Designing a nanobody against a histidine kinase

Let's begin with an aspartate. It sits on a strand of our target, a histidine kinase from Haloferacaceae, and all three binding loops of our nanobody, the CDRs, converge on it.

Here is the target, possibly a single domain of the kinase: MAELGDDETPDVERIAGEADRRREAWGATLDDMTAMADEFEADGWETVRIPAGDSGPFGPSSGKGDEGAFGLAYVIPGDKAETVADLFEATSFPEYEVYRAENDGRVYMVTALFSPDAETAIFLAGAWDLREALECATVAVEEGQMYTYLQKLDGTVVGVVEHDDPEKFFPNLDAIRRYAPNSDDEDEGDEN

And here is the starting binder: QVQLQESGGGLVQAGGSLRLSCTTSGFTYRLRISSWFRQAPGEEREFVGAIASSNGYTDYADSVKGRFTISRDNAKNTFYLQMNSLKTEDTAVYYCAKRPVGPFGVLLDEYYYWGQGTQVTVSS

The two are predicted to dock like this:
């Protein structure tokens, strides 16, 4: 009964299993991004493939200065930031697609940004927690608009794309709320 | 409550090395960007560098590139600033900080959680 006197053993195995599943899901996300980019390159497109350094939704109460900006932020690796900035100066990305999967309350996403005129695509791979999404998703659905922000680690924006279909980025609000009640810190309001 | 504490500051001769540590506690799972800043007397606080929690991407101010390295040990809730080839101009109070993702500027205090600072003095 080696494990009987230590209730933390089941928690350790659960945490280790979650880490393994997260690593596998991230690997699959990167494989999907690579496969999509390879198909576009075979068709003569130039591609930029960006596994984000971090990513996540943010809502109007998160930001200052921009009067309640919201969207999905991707942290661009420093060695890619100038390339991305140059692309946004040279062309626009009027078309997009979102590929997402959910695993244990996390979203694994590839956002594809397309410039048909330049035959250029940017592929952004990211992962984030559904518990973070409620404010952003609520406002995006209400406004009928969504935004992808490409940023540096210091918060400098190198590109922004407006999207017309926020529901591509999120499951429905009821699904998000089922994860959000477990994140009391995000729902703390006026609590005495 | 989120808390950050720096350690490892001190006096070092020019050309020397020093390693700062930042230990974090509290509920920090949304604070994905770990940063170092510094402030010399009479100057504004300036960005030194940062590391993203997911895959370890780093970025640095031009003045420290090639000399300073940020790393992390998530098991210890600690991240580090390794400072090599120190110059007298590196003398400052060094602060660790954490923030969420988002397009907010480097200097927006309302979104950074700050340590109390540790003095680094580089003598000639």
């Amino acid at each position: 009964m080696a494990e009987l006197g230590d209730d933390e053993t089941p928690d350790v195995e659960r945490i280790a299993g979650e880490a393994d599943r997260r690593r596998e899901a991230w690997g699959a996300t990167l494989d999907d991004m690579t496969a999509m980019a390879d198909e576009f390159e075979a068709d003569g497109w130039e591609t930029v493939r960006i596994p984000a350094g971090d990513s996540g939704p943010f809502g109007p109460s998160s930001g200052k200065g921009d009067e309640g900006a919201f969207g999905l932020a991707y942290v661009i690796p420093g060695d890619k930031a100038e390339t991305v900035a140059d692309l946004f100066e040279a062309t626009s990305f009027p078309e997009y697609e979102v590929y997402r999967a959910e695993n244990d309350g996390r979203v694994y996403m590839v956002t594809a940004l397309f410039s048909p005129d330049a035959e250029t695509a940017i592929f952004l791979a990211g992962a984030w927690d559904l518990r973070e999404a409620l404010e952003c998703a609520t406002v995006a659905v209400e406004e009928g608009q969504m935004y992808t922000y490409l940023q540096k680690l210091d918060g400098t924006v190198v590109g922004v794309v407006e999207h017309d279909d926020p529901e591509k980025f999120f499951p429905n609000l009821d699904a998000i709320r089922r994860y959000a009640p477990n994140s009391d810190d995000e729902d703390e309001g006026d609590e005495n | 409550q989120v808390q950050l504490q720096e350690s490892g500051g001190g006096l070092v001769q020019a050309g020397g090395s020093l390693r700062l540590s930042c230990t974090t506690s509290g509920f920090t799972y949304r604070l994905r960007i770990s940063s170092w800043f510094r402030q010399a007397p009479g100057e504004e606080r300036e960005f030194v560098g940062a590391i993203a929690s997911s895959n370890g991407y780093t970025d640095y101010a031009d003045s420290v590139k090639g000399r300073f390295t940020i790393s992390r040990d998530n098991a210890k809730n600690t991240f580090y600033l390794q400072m090599n080839s120190l110059k007298t101009e590196d003398t400052a109070v060094y602060y660790c900080a954490k923030r969420p993702v988002g397009p907010f500027g480097v200097l927006l205090d309302e979104y950074y959680y700050w340590g109390q600072g540790t003095q680094v003095t580089v003598s000639s």

Every structure and binding effect we discuss is computed rather than measured. Numbering is sequential along each chain, with no antibody scheme.

That aspartate is target D54. The binder meets it with a salt bridge from R32, hydrogen bonds from S53 and S54, and packing from V101. Nearby, binder I33 and A50 rest against target L153, while CDR3 reaches over to target F58 and Y149. Each round makes its swaps on the running best.

Round 1. We introduce N to L at position 55 and P to A at position 103, and they produce a predicted gain in binding. In CDR2, the asparagine hydrogen-bonds to the backbone of target A52. Leucine gives that up but lies against target W26, P51, A52 and G53, a surface that plausibly prefers a hydrophobic partner. In CDR3, alanine loses proline's packing against target F58 and Y149, and its backbone bonds to target Q151. We can't divide the credit, and both swaps go forward.

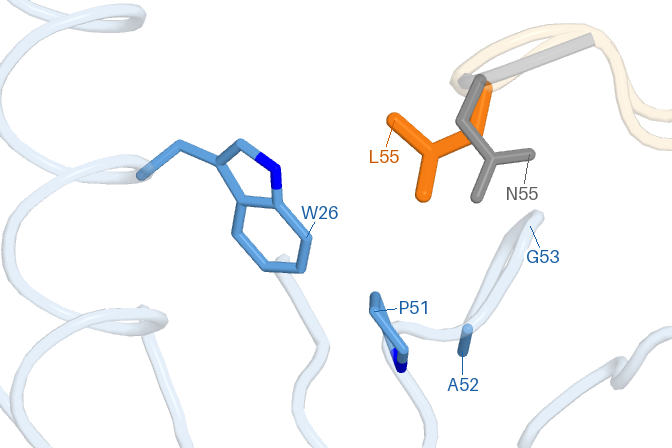
N to L at position 55 beside target W26, P51, A52 and G53, with the old side chain gray, the new one orange and target residues blue. Here and below, any dashes link polar atoms that lie close in one sampled model; the discussion ignores those that don't recur across predictions.

Round 2. Relative to the running best, R to Y at position 99 and V to R at position 106 make a poorer predicted binder. Binder R99, in CDR3, hydrogen-bonds to the backbone of target K152 and L153, and tyrosine keeps only the link to L153. The new arginine forms a salt bridge with target D66, where valine has no lasting contact, but that apparently doesn't compensate. We keep neither.

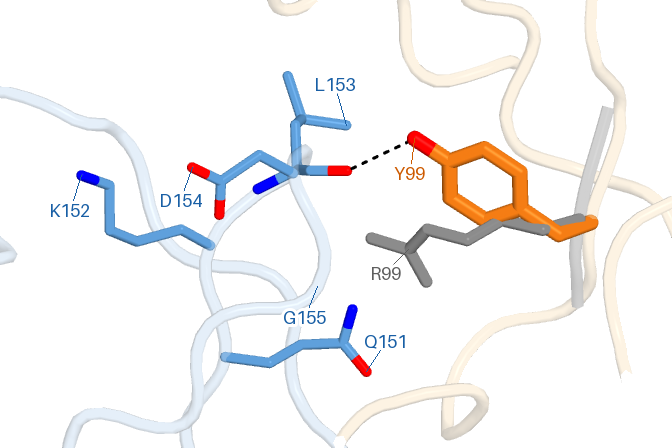
R to Y at position 99, with the target stretch from Q151 to G155.

Round 3. We try Y to D at position 57 with R to Q at position 99, and the computed verdict is detrimental. Binder Y57, in CDR2, lays its ring against target P51, G53 and P77 and bonds to the P51 backbone. Aspartate hardly reaches those prolines. Glutamine, meanwhile, loses the arginine's bonds to the target backbone. Either loss could explain the result, and both swaps are dropped.

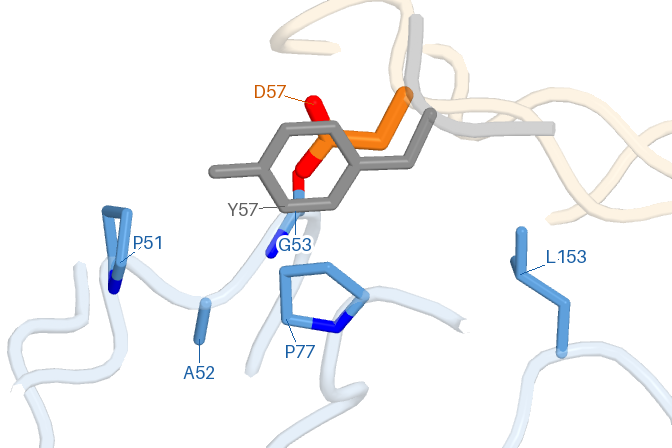
Y to D at position 57, with target P51, G53, P77 and L153.

Round 4. With Y to N at position 29 and I to V at position 51 installed, we expect a roughly equivalent binder. In CDR1, the tyrosine's packing against target E132 fades, while position 51, in CDR2, only grazes target L153 with either side chain. Neither contact seems to matter much, and the running best stays.

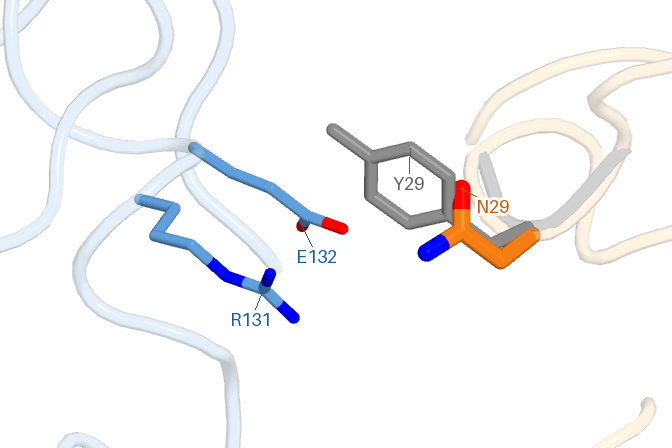
Y to N at position 29, with target R131 and E132.

Round 5. Apply I to K at position 33 and A to H at position 103, and predicted binding is greatly reduced. The variant has no reliable placement, so we reason from the old contacts. Binder I33, in CDR1, sits against target V75 and L153, hydrophobic company that probably suits a charge badly. Histidine might also disturb the CDR3 backbone's bond to target Q151. We leave both behind.

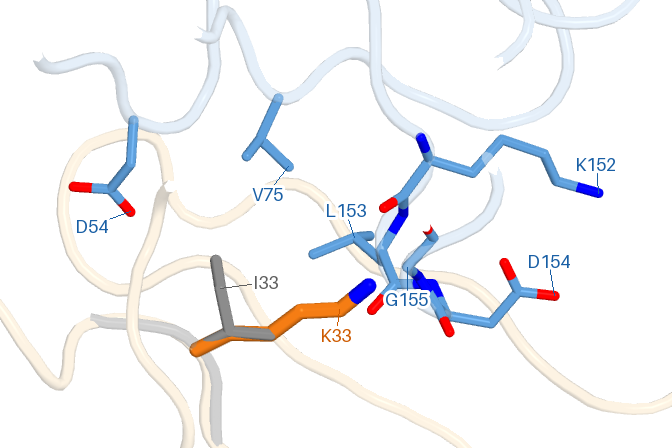
I to K at position 33, laid onto the earlier design's pose, with target D54, V75 and L153.

Round 6. Introduced into the running best, D to F at position 59 and Y to D at position 111 produce a modelled loss in binding. Phenylalanine keeps the CDR2 contact with target L153 and adds target D154. In CDR3, however, tyrosine packs against target G63 and K64 and bonds to the K64 backbone, and aspartate holds none of this. Binder I33, F47 and A50 also lose packing, so the costs seem spread out. Neither swap stays.

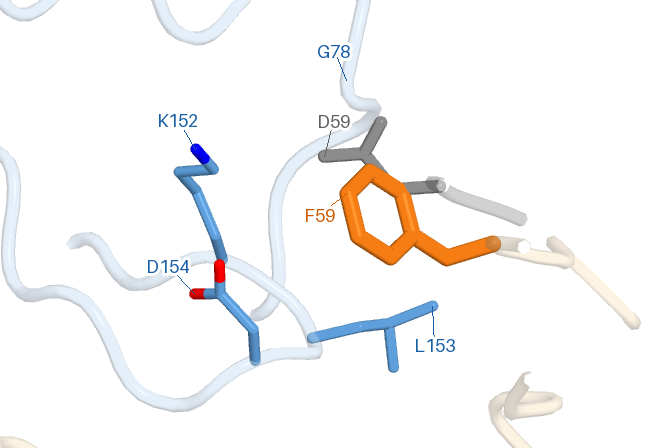
D to F at position 59, with target G78, K152, L153 and D154.

Round 7. Y to V at position 29 and A to Y at position 52 make a far poorer predicted binder than the running best. We get no dependable picture of the complex. Position 29 has already given up its tyrosine without evident cost, so suspicion falls on position 52. There, in CDR2, alanine sits right against target G53, and a broad, rigid ring may not fit. We set the pair aside.

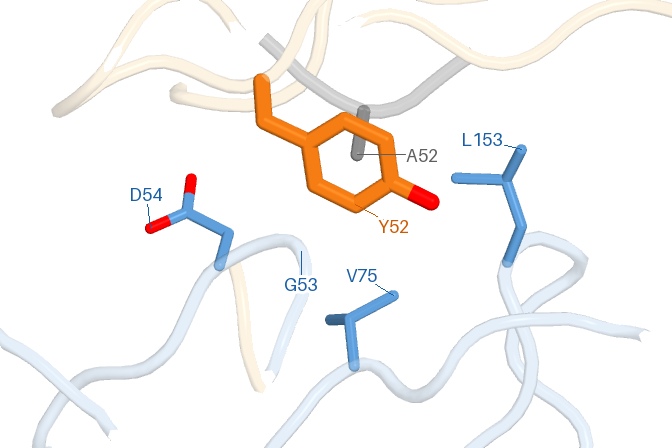
A to Y at position 52, with target G53, D54, V75 and L153.

Round 8. Next come A to I at position 50 and Y to R at position 111, and the computed verdict is strongly detrimental. No trustworthy complex emerges, so our reasons are tentative. Binder A50, in CDR2, already touches target L153, and a branched side chain may crowd it. The other swap removes the ring that lies along target G63 and K64 and could put a positive charge beside that lysine. The running best stands.

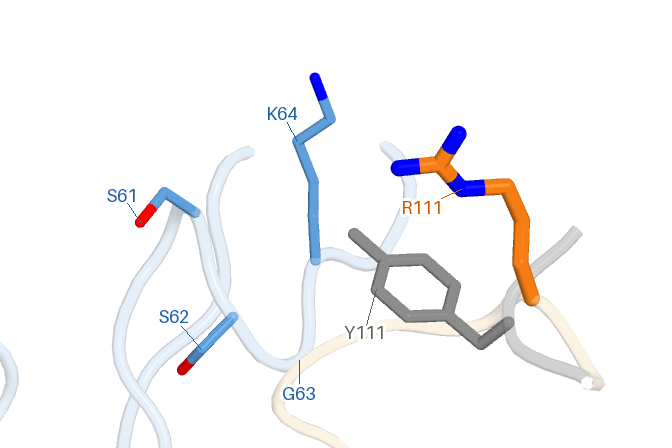
Y to R at position 111, laid onto the earlier design's pose, with the target stretch from S61 to K64.

Round 9. With I to D at position 51 and L to K at position 107 installed, we expect an inferior binder. Their own contacts explain little: position 51 still just brushes target L153, and position 107, in CDR3, loses a faint touch on target K64 and G65. The effect may be indirect, since binder A52 comes away from target G53 and binder S53 loses its backbone bond to target D54. Perhaps a charge at 51 unsettles CDR2 where valine doesn't. We keep neither.

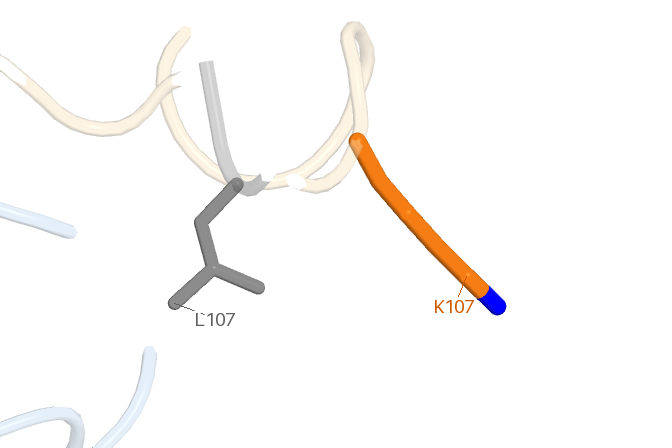
L to K at position 107, with the old binder laid onto the new pose and no target residue near enough to draw.

Round 10. Apply I to N at position 33 and L to N at position 108, and modelled binding is sharply reduced. At 33, isoleucine's packing against target V75 and L153 gives way to a glancing touch on target D54 and L153. The asparagine at 108, in CDR3, picks up target K64, but binder V101 also lets go of target V75. As in round 5, a polar residue at 33 looks like a poor match for this hydrophobic patch. Both swaps are discarded.

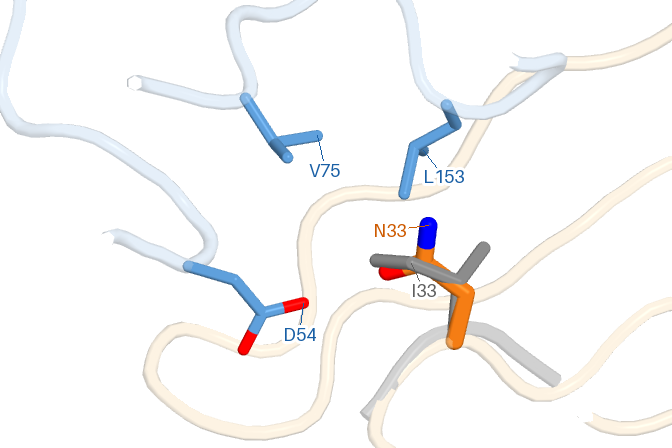
I to N at position 33, with target D54, V75 and L153.

Round 11. We introduce Y to R at position 57 and V to E at position 101, and they produce a large predicted loss in binding. This variant can't be placed with confidence. In the running best, V101 of CDR3 nestles among target D54, S55, A73 and V75, so glutamate would bring a negative charge into a partly hydrophobic spot beside an aspartate. We also lose the ring that covers target P51 and P77. Neither swap goes forward.

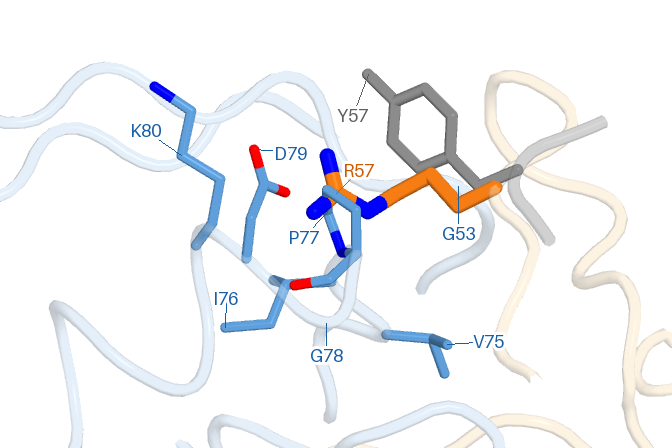
Y to R at position 57, laid onto the earlier design's pose, with target G53 and the stretch from V75 to K80.

Round 12. Relative to the running best, R to Q at position 99 and V to R at position 101 make a much poorer predicted binder. That is despite salt bridges from the new arginine to target D54 and E132. Look at what goes: position 101 no longer rests on target V75, glutamine drops the bonds to the backbone of target K152 and L153, and binder S53 and S54 lose their backbone bonds to target D54. The new charge pairs apparently can't repay all that, so the running best is unchanged.

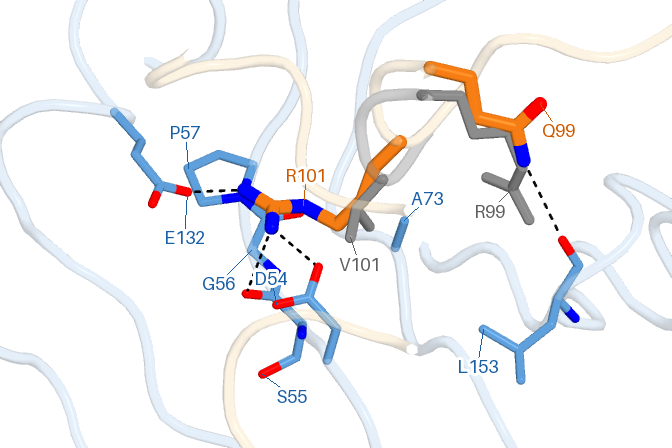
V to R at position 101 and R to Q at position 99, with target D54, S55, A73, E132 and L153.

Round 13. We try R to H at position 32 with G to I at position 102, and the computed verdict is detrimental. In CDR1, arginine lies against target D54, though close to the like charge of target R106, and histidine makes no lasting contact. In CDR3, isoleucine reaches target F58 but loses glycine's backbone bond to target Q151. Binder V101 takes up a bond to Q151 and leaves target A73, which suggests that the loop shifts to make room. We pass on both.

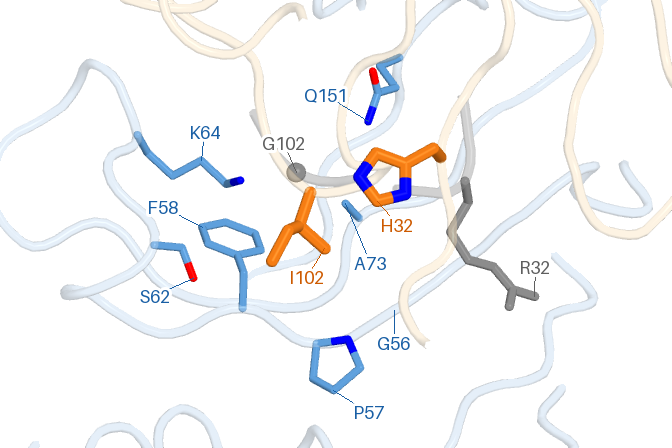
G to I at position 102 and R to H at position 32, with target G56, P57, F58, A73 and Q151.

Round 14. With R to W at position 99 and V to Y at position 106 installed, the binder is expected to prove inferior. Tryptophan only skims target L153, without arginine's hydrogen bonds, and tyrosine finds no steadier partner than valine does. Binder I33, A52 and S53 lose contacts too. Bulk at 99 seems no substitute for a long side chain that donates hydrogen bonds from its tip. Neither swap is kept.

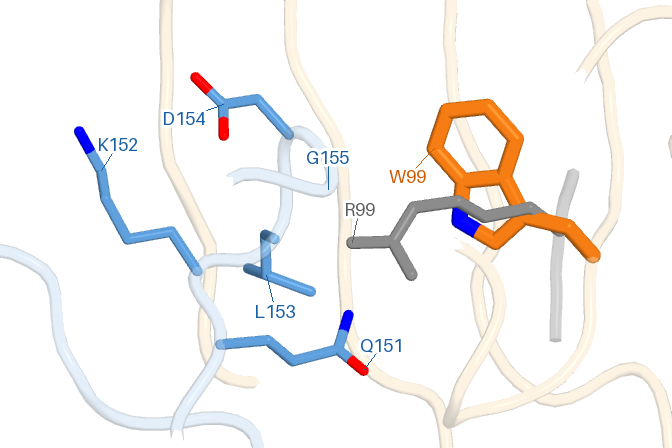
R to W at position 99, with target Q151, K152, L153, D154 and G155.

Round 15. Apply R to Q at position 99 and L to F at position 107, and predicted binding falls steeply. Once again glutamine misses the backbone of target K152 and L153, and phenylalanine loses leucine's light touch on target K64 and G65. Every replacement of binder R99 we've seen fares worse, which points to the arginine, though it never changes alone. The contacts don't explain why this loss is so large. We stay with the running best.

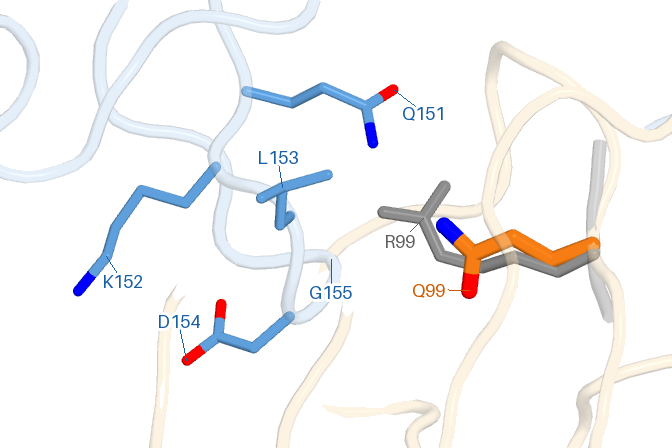
R to Q at position 99, beside the target stretch from Q151 to G155.

Round 16. Introduced into the running best, S to Y at position 54 and Y to R at position 57 produce a large modelled loss in binding. The binder's placement becomes uncertain. Before the swaps, binder S54 bonds to target D54 through both backbone and side chain, a close arrangement that a tyrosine probably can't reproduce. Arginine at 57 again takes the ring away from target P51 and P77. We drop both.

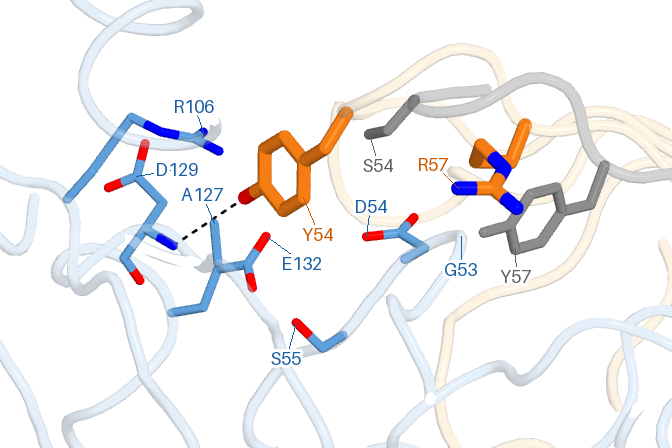
Y to R at position 57 and S to Y at position 54, with target G53, D54, S55, R106 and E132.

Round 17. Relative to the running best, A to E at position 52 and F to L at position 104 make a better predicted binder. Alanine packs only against target G53, while glutamate extends to target D54, V75 and L153 and bonds to the D54 backbone. That may outweigh having two negative charges close together, and a flexible chain may fit where round 7's ring perhaps can't. In CDR3, leucine keeps target F58 and Y149 but gives up target V157. Binder S53 also takes over from S54 in making a side-chain bond to target D54. Neither swap is tested alone, and both go forward.

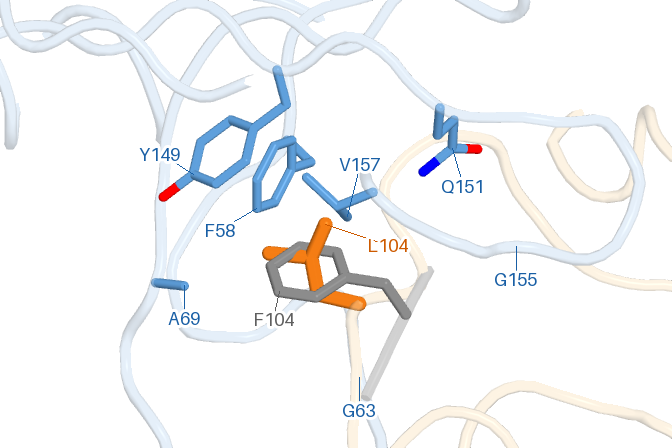
F to L at position 104, with target F58, Y149, Q151 and V157.

Round 18. We try L to D at position 55 with Y to W at position 57, and the computed verdict is strongly detrimental. There is no convincing complex to inspect. Aspartate would put a charge where leucine lies against target W26 and G53. Tryptophan is still aromatic, but it is larger and lacks tyrosine's hydroxyl, so it may miss the bond to the backbone of target P51. We keep neither.

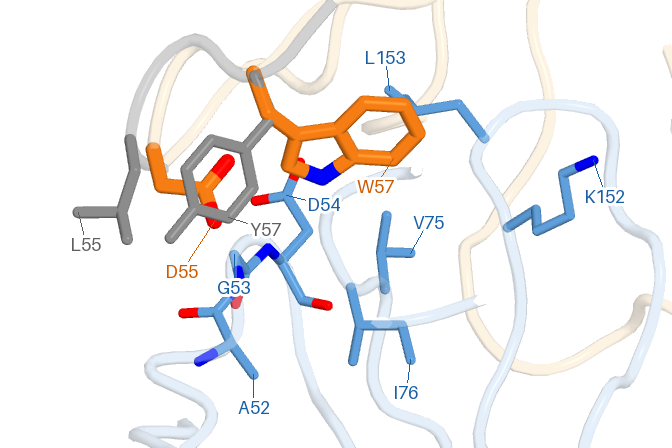
Y to W at position 57 and L to D at position 55, laid onto the earlier design's pose, with target A52, G53, D54, V75 and L153.

So our overall best is the design from round 17: QVQLQESGGGLVQAGGSLRLSCTTSGFTYRLRISSWFRQAPGEEREFVGAIESSLGYTDYADSVKGRFTISRDNAKNTFYLQMNSLKTEDTAVYYCAKRPVGALGVLLDEYYYWGQGTQVTVSS

It carries A to E at position 52, N to L at position 55, P to A at position 103 and F to L at position 104. It is predicted to bind far better than the start, and its interface is modelled with confidence.

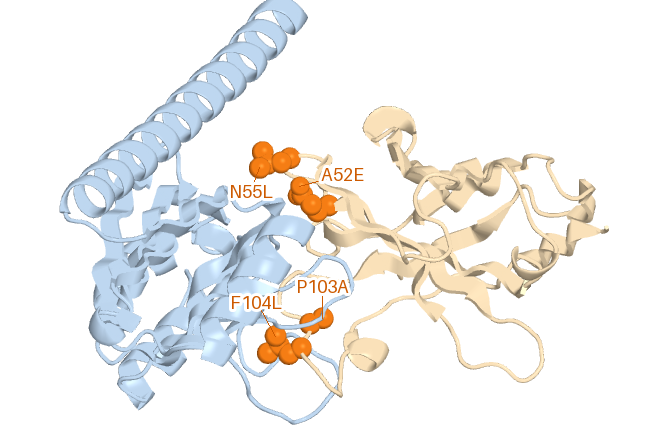
The whole final complex, with the target pale blue, the binder pale orange and the side chains that differ from the start as orange spheres.

What does this target want from a binder? Our swaps come in pairs, so each preference is an inference. Around target D54, the predictions favor a close network of hydrogen bonds, from small serines at binder positions 53 and 54 and a flexible glutamate at 52. Binder R32 lies alongside and forms a salt bridge with target E132.

They favor modestly sized hydrophobic side chains around that network: binder I33 and A50 on target L153, binder V101 on target A73 and V75, binder L55 on target W26, and binder L104 on target F58 and Y149. They also favor partners for the target's backbone, with binder R99 bonding to target K152 and L153, binder Y57 bonding to target P51 while covering P77, and binder Y111 lying along the target loop at G63. Binder positions 102 and 103, near target Q151, appear to do best small.

And the predictions argue against polar or charged residues at binder position 33, a charge of either sign at 101, an acid at 55, large rings at 52 or 54, and giving up Y57, R99 or Y111. Be wary, too, of trading existing packing and backbone bonds for a new salt bridge, since the variants that make that trade are predicted to bind less well.